The target was Phage-Barnase-EndoU-ColicinE5/D-RelE like nuclease 2 domain-containing protein, from bacteria.

Target sequence: MAFSVNGVPIRLTRERWFHIVENHDELAGRYDDVLSTIENPDLILQGYGGALLAVRGMGRLRYLVVVYKELSSDDGFVLSAYFTRKIDRRKAIWKRSS

Starting nanobody, numbered sequentially rather than by an antibody scheme: QVQLVESGGGSVQAGGSLRLSCAASGTTLRKKDVGWFRQAPGKEREGVAALFWVVDSTYYADSVKGRFTVSLDNAKNTVYLQMNSLKPEDTALYYCAAAREHGLLGMGPDDFDYWGQGTQVTVSA

A model of the two together, with the target as the first chain:
């Protein structure tokens, strides 16, 4: 479990984690990176359908993206995660200060 | 070289159905974000439906929810848009689109990299 920048608890169950790794095998061994990206992102982007994308730079134009939802002030969950080279900073709704 | 070729458009009366197809070559649609857009005369191109592979989910514009269904046939490398209960306001040129890299769950034209030529759907009252 990780707390979002809004202080919302974001759940990542073992069942969801195994599903994510089955579809994104480059994430094997990166469970803690996923949680830390939710808690300490470089930026958060607005996705379709109310999804939030927590983004952390990983060097060499590569980003770890964690897709999550906040269902209420007291509940949220991780939907997916993946690496990408492309982000659209125009969709940012939150940025790390300094 | 990537090509997306739409087919299945035509004229139909309100209440009717059509199935649009988009066959891809030069790339596989498996593990890609793929979607359908439409553009009516004098209007901006708008997102209609998409398969967002990264989240294993589908999204629909509010105006088409419950009437349209997007699906992918991996064996045929073809994405479909089943359009039921068609209305005159669905009249538009329909485009297939795919993202080169994992998308950011966007339904804007800038979120997709490959585009077809379009297939016309005309729904008469």
């Amino acid at each position: 479990m990780a707390f979002s920048v809004n202080g919302v608890p974001i759940r990542l169950t073992r069942e969801r984690w195994f599903h994510i790794v089955e579809n994104h095998d480059e994430l094997a061994g990166r469970y803690d990176d996923v949680l830390s990206t939710i808690e300490n992102p470089d930026l958060i982007l607005q996705g379709y359908g109310g999804a939030l994308l927590a983004v952390r730079g990983m060097g060499r134009l590569r980003y770890l993206v964690v897709v999550y939802k906040e269902l209420s002030s007291d509940d949220g969950f991780v939907l997916s995660a993946y690496f990408t080279r492309k982000i659209d900073r125009r969709k940012a709704i939150w940025k790390r200060s300094s | 070289q990537v090509q997306l070729v739409e087919s299945g458009g035509g004229s139909v009366q309100a209440g009717g159905s059509l199935r649009l197809s988009c066959a891809a070559s030069g790339t596989t649609l498996r593990k890609k974000d793929v979607g359908w857009f439409r553009q009516a005369p004098g209007k901006e191109r708008e997102g209609v439906a998409a398969l967002f592979w990264v989240v294993d989910s589908t999204y629909y514009a509010d105006s088409v929810k419950g009437r349209f269904t997007v699906s992918l046939d991996n064996a045929k490398n073809t994405v479909y848009l089943q359009m039921n209960s068609l209305k005159p306001e669905d009249t538009a040129l329909y485009y297939c689109a795919a993202a080169r890299e994992h998308g950011l769950l966007g339904m804007g034209p800038d979120d997709f990299d490959y585009w077809g030529q379009g297939t016309q759907v005309t729904v008469s009252a």

All structures and effects on binding described here were predicted by a model, not measured in a laboratory.

## Step 1: V55K and E101W

The variant carrying V55K and E101W ranked lower than the starting design. The binder's Val55, in CDR2, had packed on the target's Val67 and Leu79, while Glu101, in CDR3, had formed a salt bridge with the target's Arg85. The variant could not be placed reliably. Either a charge against a hydrophobic patch or the removal of an acid could have been responsible.

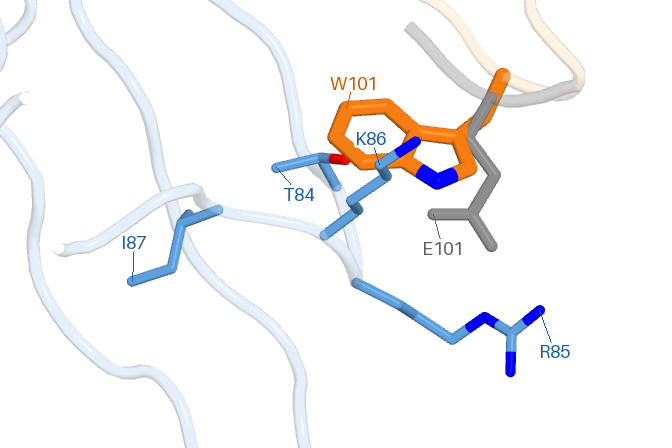
E101W laid onto the earlier design's pose near the target's Arg85 and Lys86, with the old side chain gray, the new one orange and target residues blue. Throughout, dashed lines are the polar contacts of just the one model drawn; the description keeps to bonds found in a majority of the models.

## Step 2: E101D and D110W

Combining E101D and D110W left the ranking about level with the start, which stayed the best design so far. The binder's Glu101 and Asp110 had paired with the target's Arg85 and Arg90, respectively. Aspartate kept the charge on a shorter side chain, whereas tryptophan removed it. The modelled arrangement was too uncertain to show what either did.

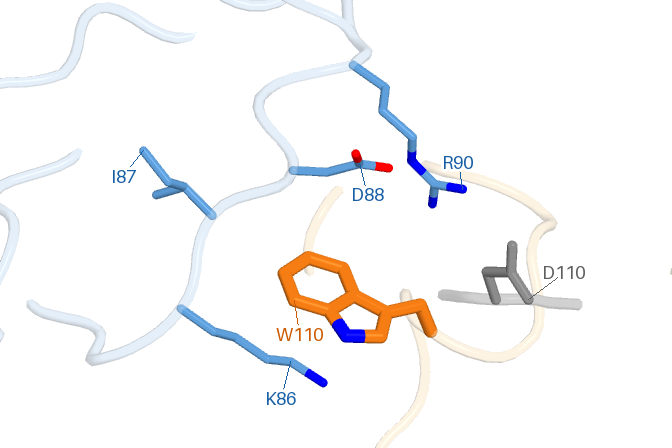
D110W beside the target's Lys86, Ile87, Asp88 and Arg90.

## Step 3: V55I and H102P

Together, V55I and H102P were predicted to strengthen binding greatly, and both were carried forward. The binder's Ile55 stayed against the target's Val67 but no longer packed on Leu79. In CDR3, Pro102 kept histidine's packing on the target's Tyr82 and added packing and a backbone hydrogen bond with Thr84. The binder's Glu101, Leu104 and Asp111 also gained contacts with the target's Lys86.

Proline restricts the backbone and may have held CDR3 in a shape suited to this strand, although the gain could not be divided between the substitutions.

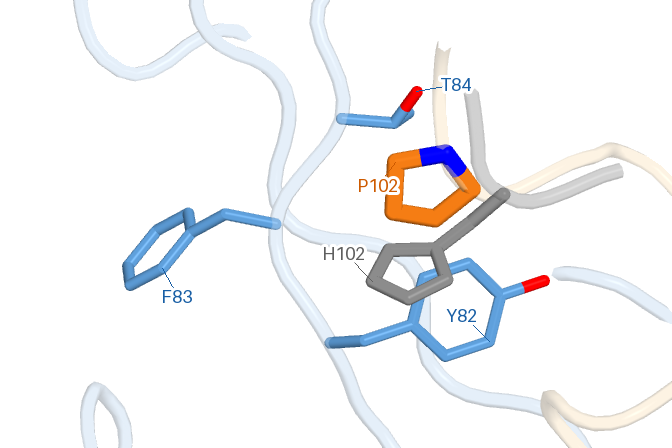
H102P with the target's Tyr82, Phe83 and Thr84.

## Step 4: F52Y and E101R

The calculation strongly disfavored F52Y with E101R. The binder's Phe52, in CDR2, had packed on the target's Tyr48, and Glu101 had lain against the target's Arg85 and Lys86, forming a salt bridge with the former. No dependable binding mode emerged for the variant. Arginine facing these basic residues would plausibly be repelled, but the added hydroxyl at position 52 may also have mattered.

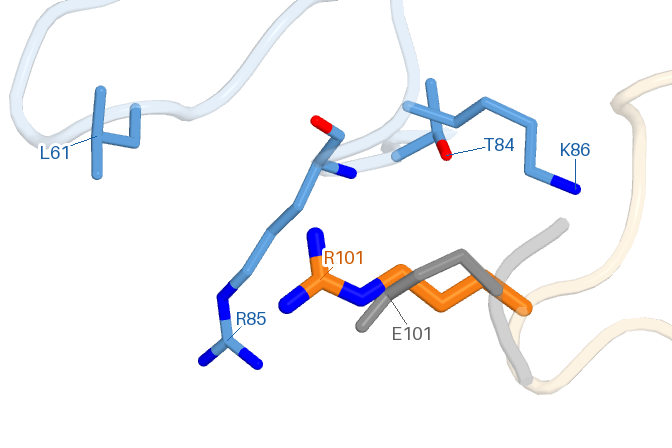
E101R laid onto the earlier design's pose near the target's Thr84, Arg85 and Lys86.

## Step 5: Y59M

Y59M, in CDR2, was predicted to boost binding and joined the best design so far. Tyrosine had packed on the target's Tyr48; methionine did so too and also reached Gly49. The binder's Tyr60 gained a backbone hydrogen bond to the target's Tyr48 and Met107 packed on it, while Phe52 drew back. The binder's Ile55 added contact with the target's Ser80. A flexible, nonpolar chain probably followed this surface better than a rigid ring.

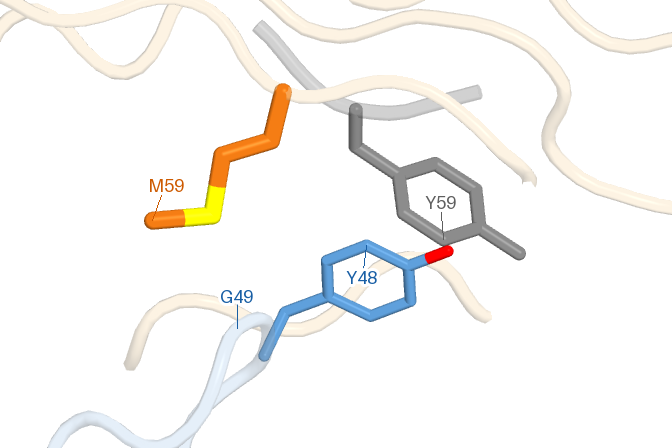
Y59M next to the target's Tyr48 and Gly49.

## Step 6: I55N

With I55N, the design ranked far lower. The binder's isoleucine had rested on the target's Val67 and Ser80, and with asparagine the model settled on no trustworthy complex. The side chains are similar in size, so the likely problem was a polar amide on a largely hydrophobic patch of strand.

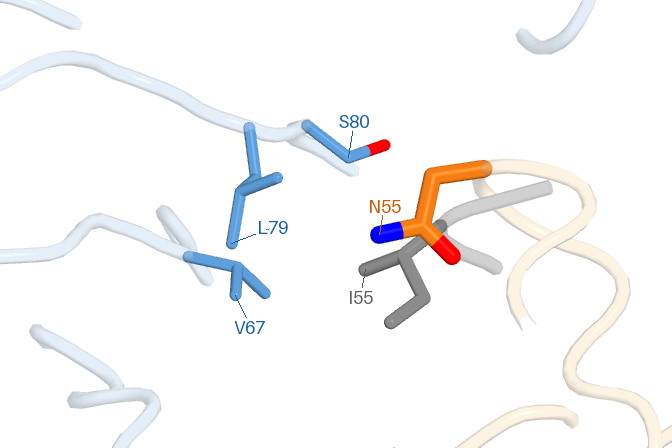
I55N laid onto the earlier design's pose beside the target's Val67, Leu79 and Ser80.

## Step 7: V34L

The CDR1 substitution V34L ranked higher and was kept. Neither valine nor leucine touched the target consistently, so the contacts did not explain the gain. Leucine may have improved packing within the nanobody and thereby supported its binding loops.

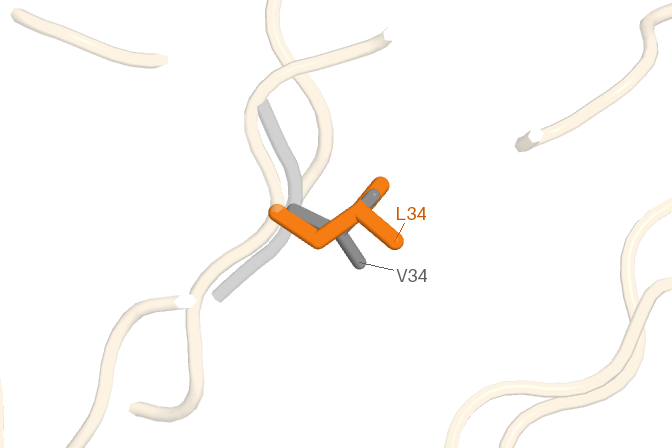
V34L, with no target residue close enough to be drawn.

## Step 8: L104I

L104I was predicted to weaken binding. In CDR3, Leu104 had nestled against the target's Leu45, Leu53, Ile87 and Asp88. Isoleucine kept most of this packing but exchanged the target's Ile87 for Lys91. Since the two side chains have the same size and similar hydrophobicity, the site appeared sensitive to shape, with branching near the backbone fitting less well.

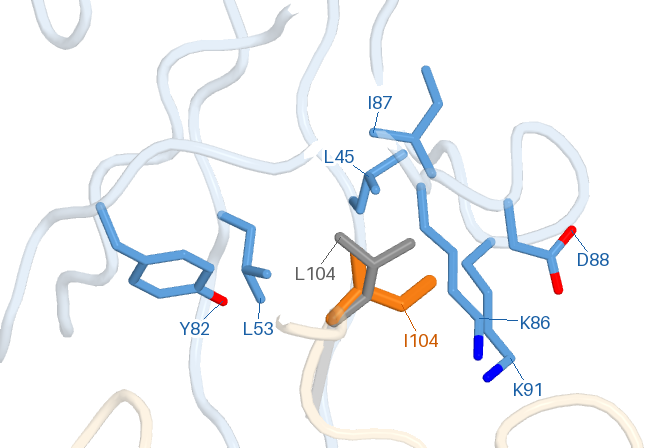
L104I among the target's Leu45, Leu53, Ile87, Asp88 and Lys91.

## Step 9: P109V

P109V made no appreciable difference to the ranking and was not adopted. This CDR3 position had no persistent contact with the target as either proline or valine, and the loop apparently did not depend on proline's rigidity here.

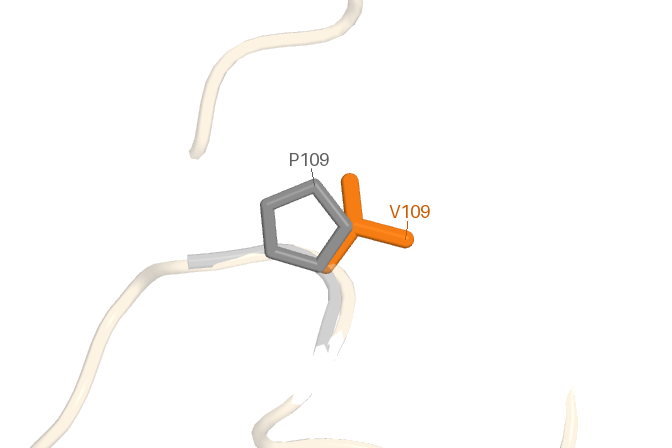
P109V, with no target residue near enough to appear.

## Step 10: L104F

A large drop in predicted binding followed L104F. Phenylalanine gave up leucine's packing on the target's Leu45, Leu53, Ile87 and Asp88, lying instead on Tyr48 and Ala51, with a backbone hydrogen bond to Tyr82. The binder's Ile55, Met59 and Leu105 lost their respective contacts with the target's Ser80, Gly49 and Gly47. The ring probably did not fit leucine's site, and new hydrogen bonds elsewhere in CDR3 did not compensate.

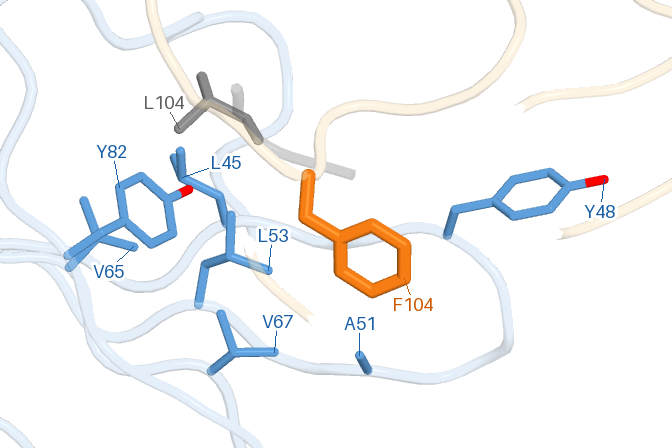
L104F with the target's Leu45, Tyr48, Ala51, Leu53 and Tyr82.

## Step 11: K31R

The calculation was essentially indifferent to K31R, so lysine stayed. In CDR1, Lys31 had made no lasting contact with the target, and arginine only grazed the target's Asn23. Exchanging one positive side chain for another at the rim seemed to matter little.

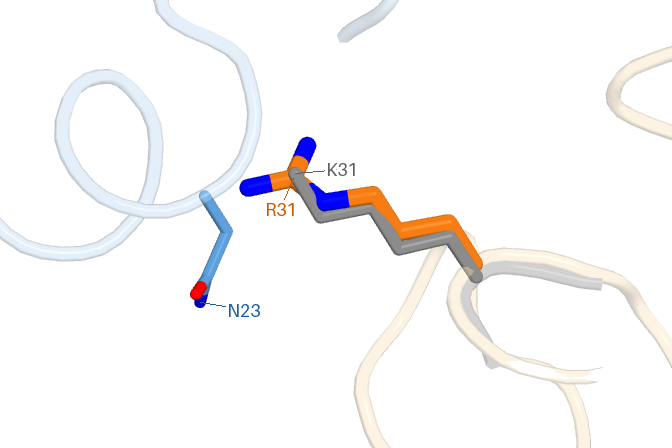
K31R near the target's Asn23.

## Step 12: F52L and F112R

The pair F52L and F112R ranked far below the best design so far. The binder's Phe52 had only brushed the target's Tyr48, as Phe112 in CDR3 had brushed the target's Lys86, and neither replacement held a contact. The binder's Val54 lost its backbone hydrogen bond to the target's His24, while Ile55 and Met59 lost some packing. The rings may have supported the binder's own loops, but their roles were not separated here.

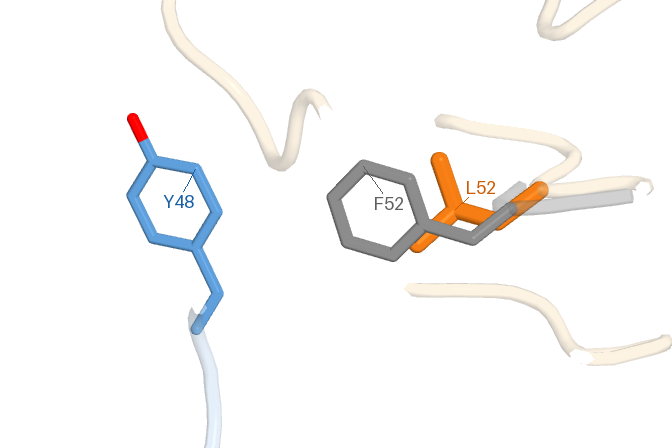
F52L beside the target's Tyr48.

## Step 13: F52R

On its own, F52R was predicted to diminish binding sharply. Arginine, like phenylalanine, made only glancing contact with the target's Tyr48. Yet the binder's Val54, Ile55 and Met59 again lost contacts with the target's His24, Ser80 and Gly49, respectively. New polar contacts, including a salt bridge from the binder's Lys31 to the target's Asp25, did not offset this. The recurring losses suggested that Phe52 helped position CDR2.

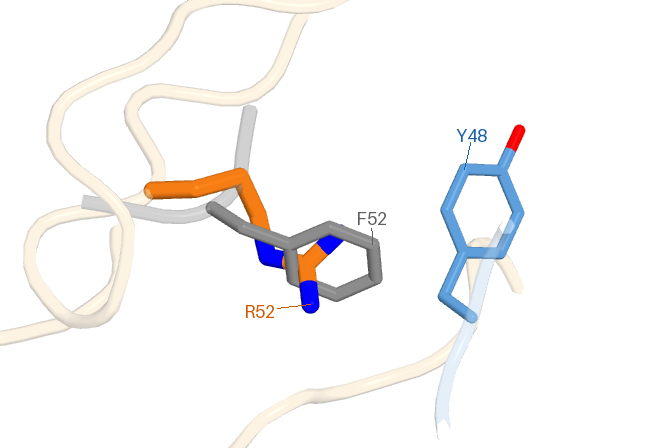
F52R next to the target's Tyr48.

## Step 14: D56F and G103L

D56F combined with G103L was heavily disfavored by the calculation. In CDR2, Asp56 had scarcely reached the target's His19, whereas phenylalanine packed on His19, Ile20, Asn23 and His24. In CDR3, Leu103 lay against the target's Lys86 but lacked glycine's backbone hydrogen bond to the target's Tyr82. The binder's Pro102 also lost its bond to the target's Thr84, and Leu104 shifted off the target's Leu45. The added packing may have been outweighed by this disturbance of CDR3.

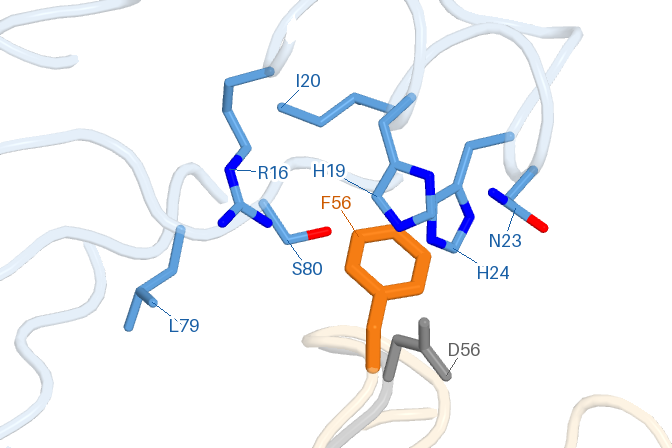
D56F with the target's His19, Ile20, Asn23 and His24.

## Step 15: M59H

M59H ranked much lower. Histidine still packed on the target's Tyr48 but missed Gly49, which methionine had reached. This resembled the original tyrosine and supported the inference that a pliable, nonpolar side chain suited the spot better than a ring with polar atoms.

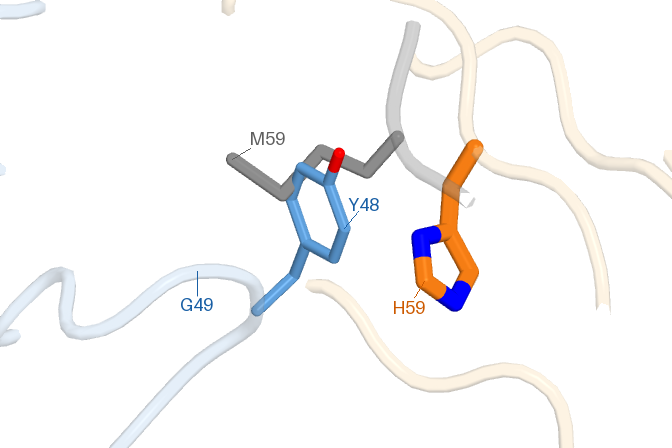
M59H beside the target's Tyr48 and Gly49.

## Step 16: G103L

Tried alone, G103L was predicted to weaken binding considerably. Leucine retained the backbone hydrogen bond to the target's Tyr82, but the binder's Pro102 lost its bond to the target's Thr84, and Leu105 lost its backbone pairing with the target's Tyr48. Glycine probably allowed a tight loop conformation that a side chain disrupted. This substitution could by itself account for the drop in step 14, leaving the effect of D56F unresolved.

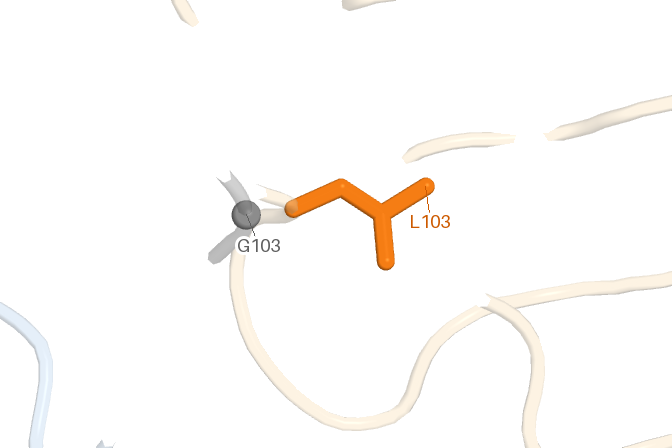
G103L, shown without target residues because none was close enough.

## Step 17: D111E

The ranking fell steeply with D111E. In CDR3, Asp111 had formed a backbone hydrogen bond with the target's Lys86 and a salt bridge with Lys91. Glutamate kept neither and merely skimmed the target's Lys91, while the binder's Leu105 came off the target's Gly47. The charge was unchanged, so the extra methylene probably spoiled the geometry.

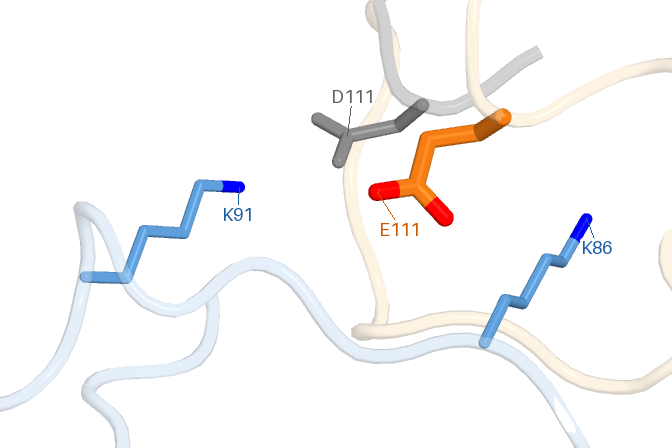
D111E with the target's Lys86 and Lys91.

## Step 18: G103K

G103K was strongly disfavored by the calculation. The binder's Gly103 had hydrogen-bonded through its backbone to the target's Tyr82, but the lysine variant had no well-defined position on the target. With both a nonpolar and a charged replacement faring badly, glycine's small size or backbone freedom seemed the likeliest requirement.

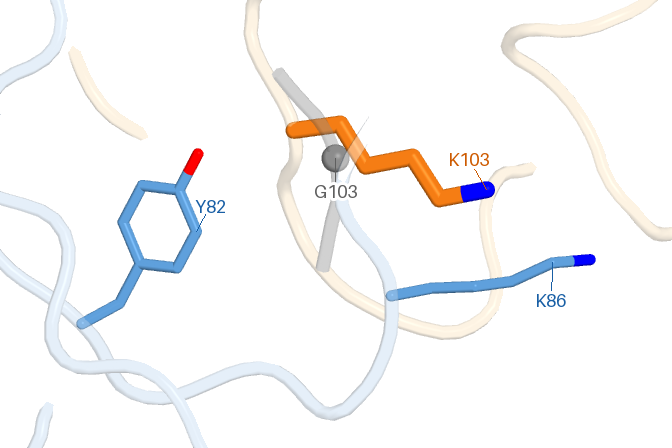
G103K near the target's Tyr82 and Lys86.

## Step 19: L34M and I55V

L34M together with I55V ranked lower, and neither was retained. The binder's Met34, like leucine, had no regular contact with the target. Val55 packed on the target's Val67 and Ser80 just as isoleucine had, although the binder's Met59 slipped off the target's Gly49. These small differences did not reveal which substitution caused the decline.

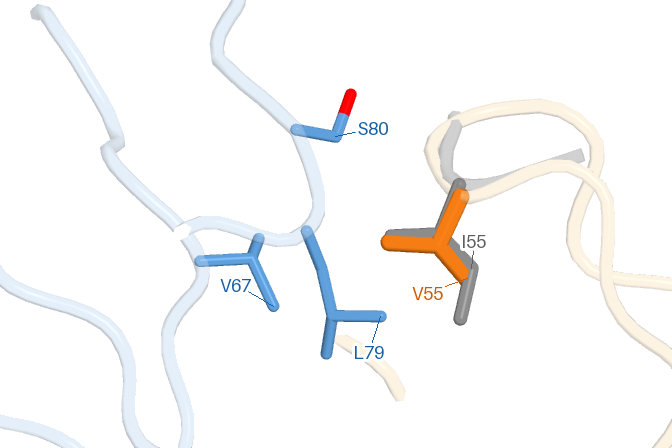
I55V with the target's Val67, Leu79 and Ser80.

## The resulting design

The best design overall came from step 7 and carried V34L, V55I, Y59M and H102P. It ranked far higher than the start, and its interface was predicted with confidence.

Final sequence: QVQLVESGGGSVQAGGSLRLSCAASGTTLRKKDLGWFRQAPGKEREGVAALFWVIDSTMYADSVKGRFTVSLDNAKNTVYLQMNSLKPEDTALYYCAAAREPGLLGMGPDDFDYWGQGTQVTVSA

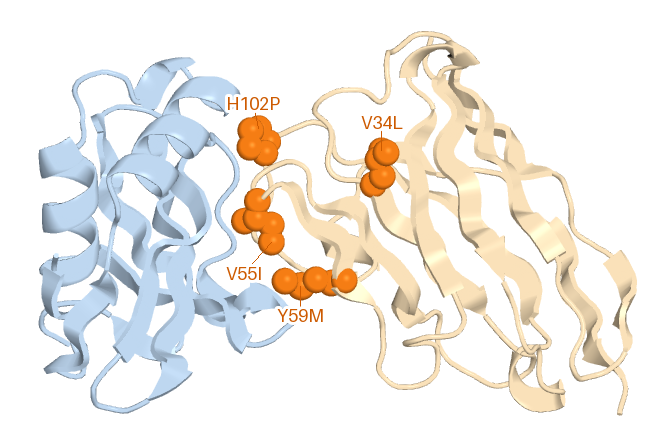
The whole final complex, with the target pale blue, the binder pale orange and the side chains that differ from the start as orange spheres.

## What the predictions favored

On the target's strands, the predictions favored well-fitted nonpolar side chains. The binder's Leu104 sat against the target's Leu45, Leu53 and Ile87, where isoleucine and especially phenylalanine did worse. Beside it, Leu105 covered the target's Gly47, Leu53 and Val67. Binder position 55 suited an aliphatic residue such as isoleucine on the target's Val67, and position 59 suited methionine on the target's Tyr48 and Gly49.

Backbone hydrogen bonds accompanied this packing, joining the binder's Val54 to the target's His24 and Ser80, Pro102 to Thr84, Gly103 to Tyr82, and Leu105 to Tyr48. The predictions favored keeping glycine at binder position 103, along with Phe52 and Leu34, which probably supported the loops despite little direct contact.

The target's basic edge was matched by acids in CDR3, with the binder's Asp110 paired to the target's Arg90, Asp111 to Lys91 and Asp113 to Lys86, and Glu101 lying against Arg85. The calculations argued against lengthening Asp111, adding bulk at binder positions 103 or 104, and making position 55 polar. Less directly, they also argued against a positive charge at position 101.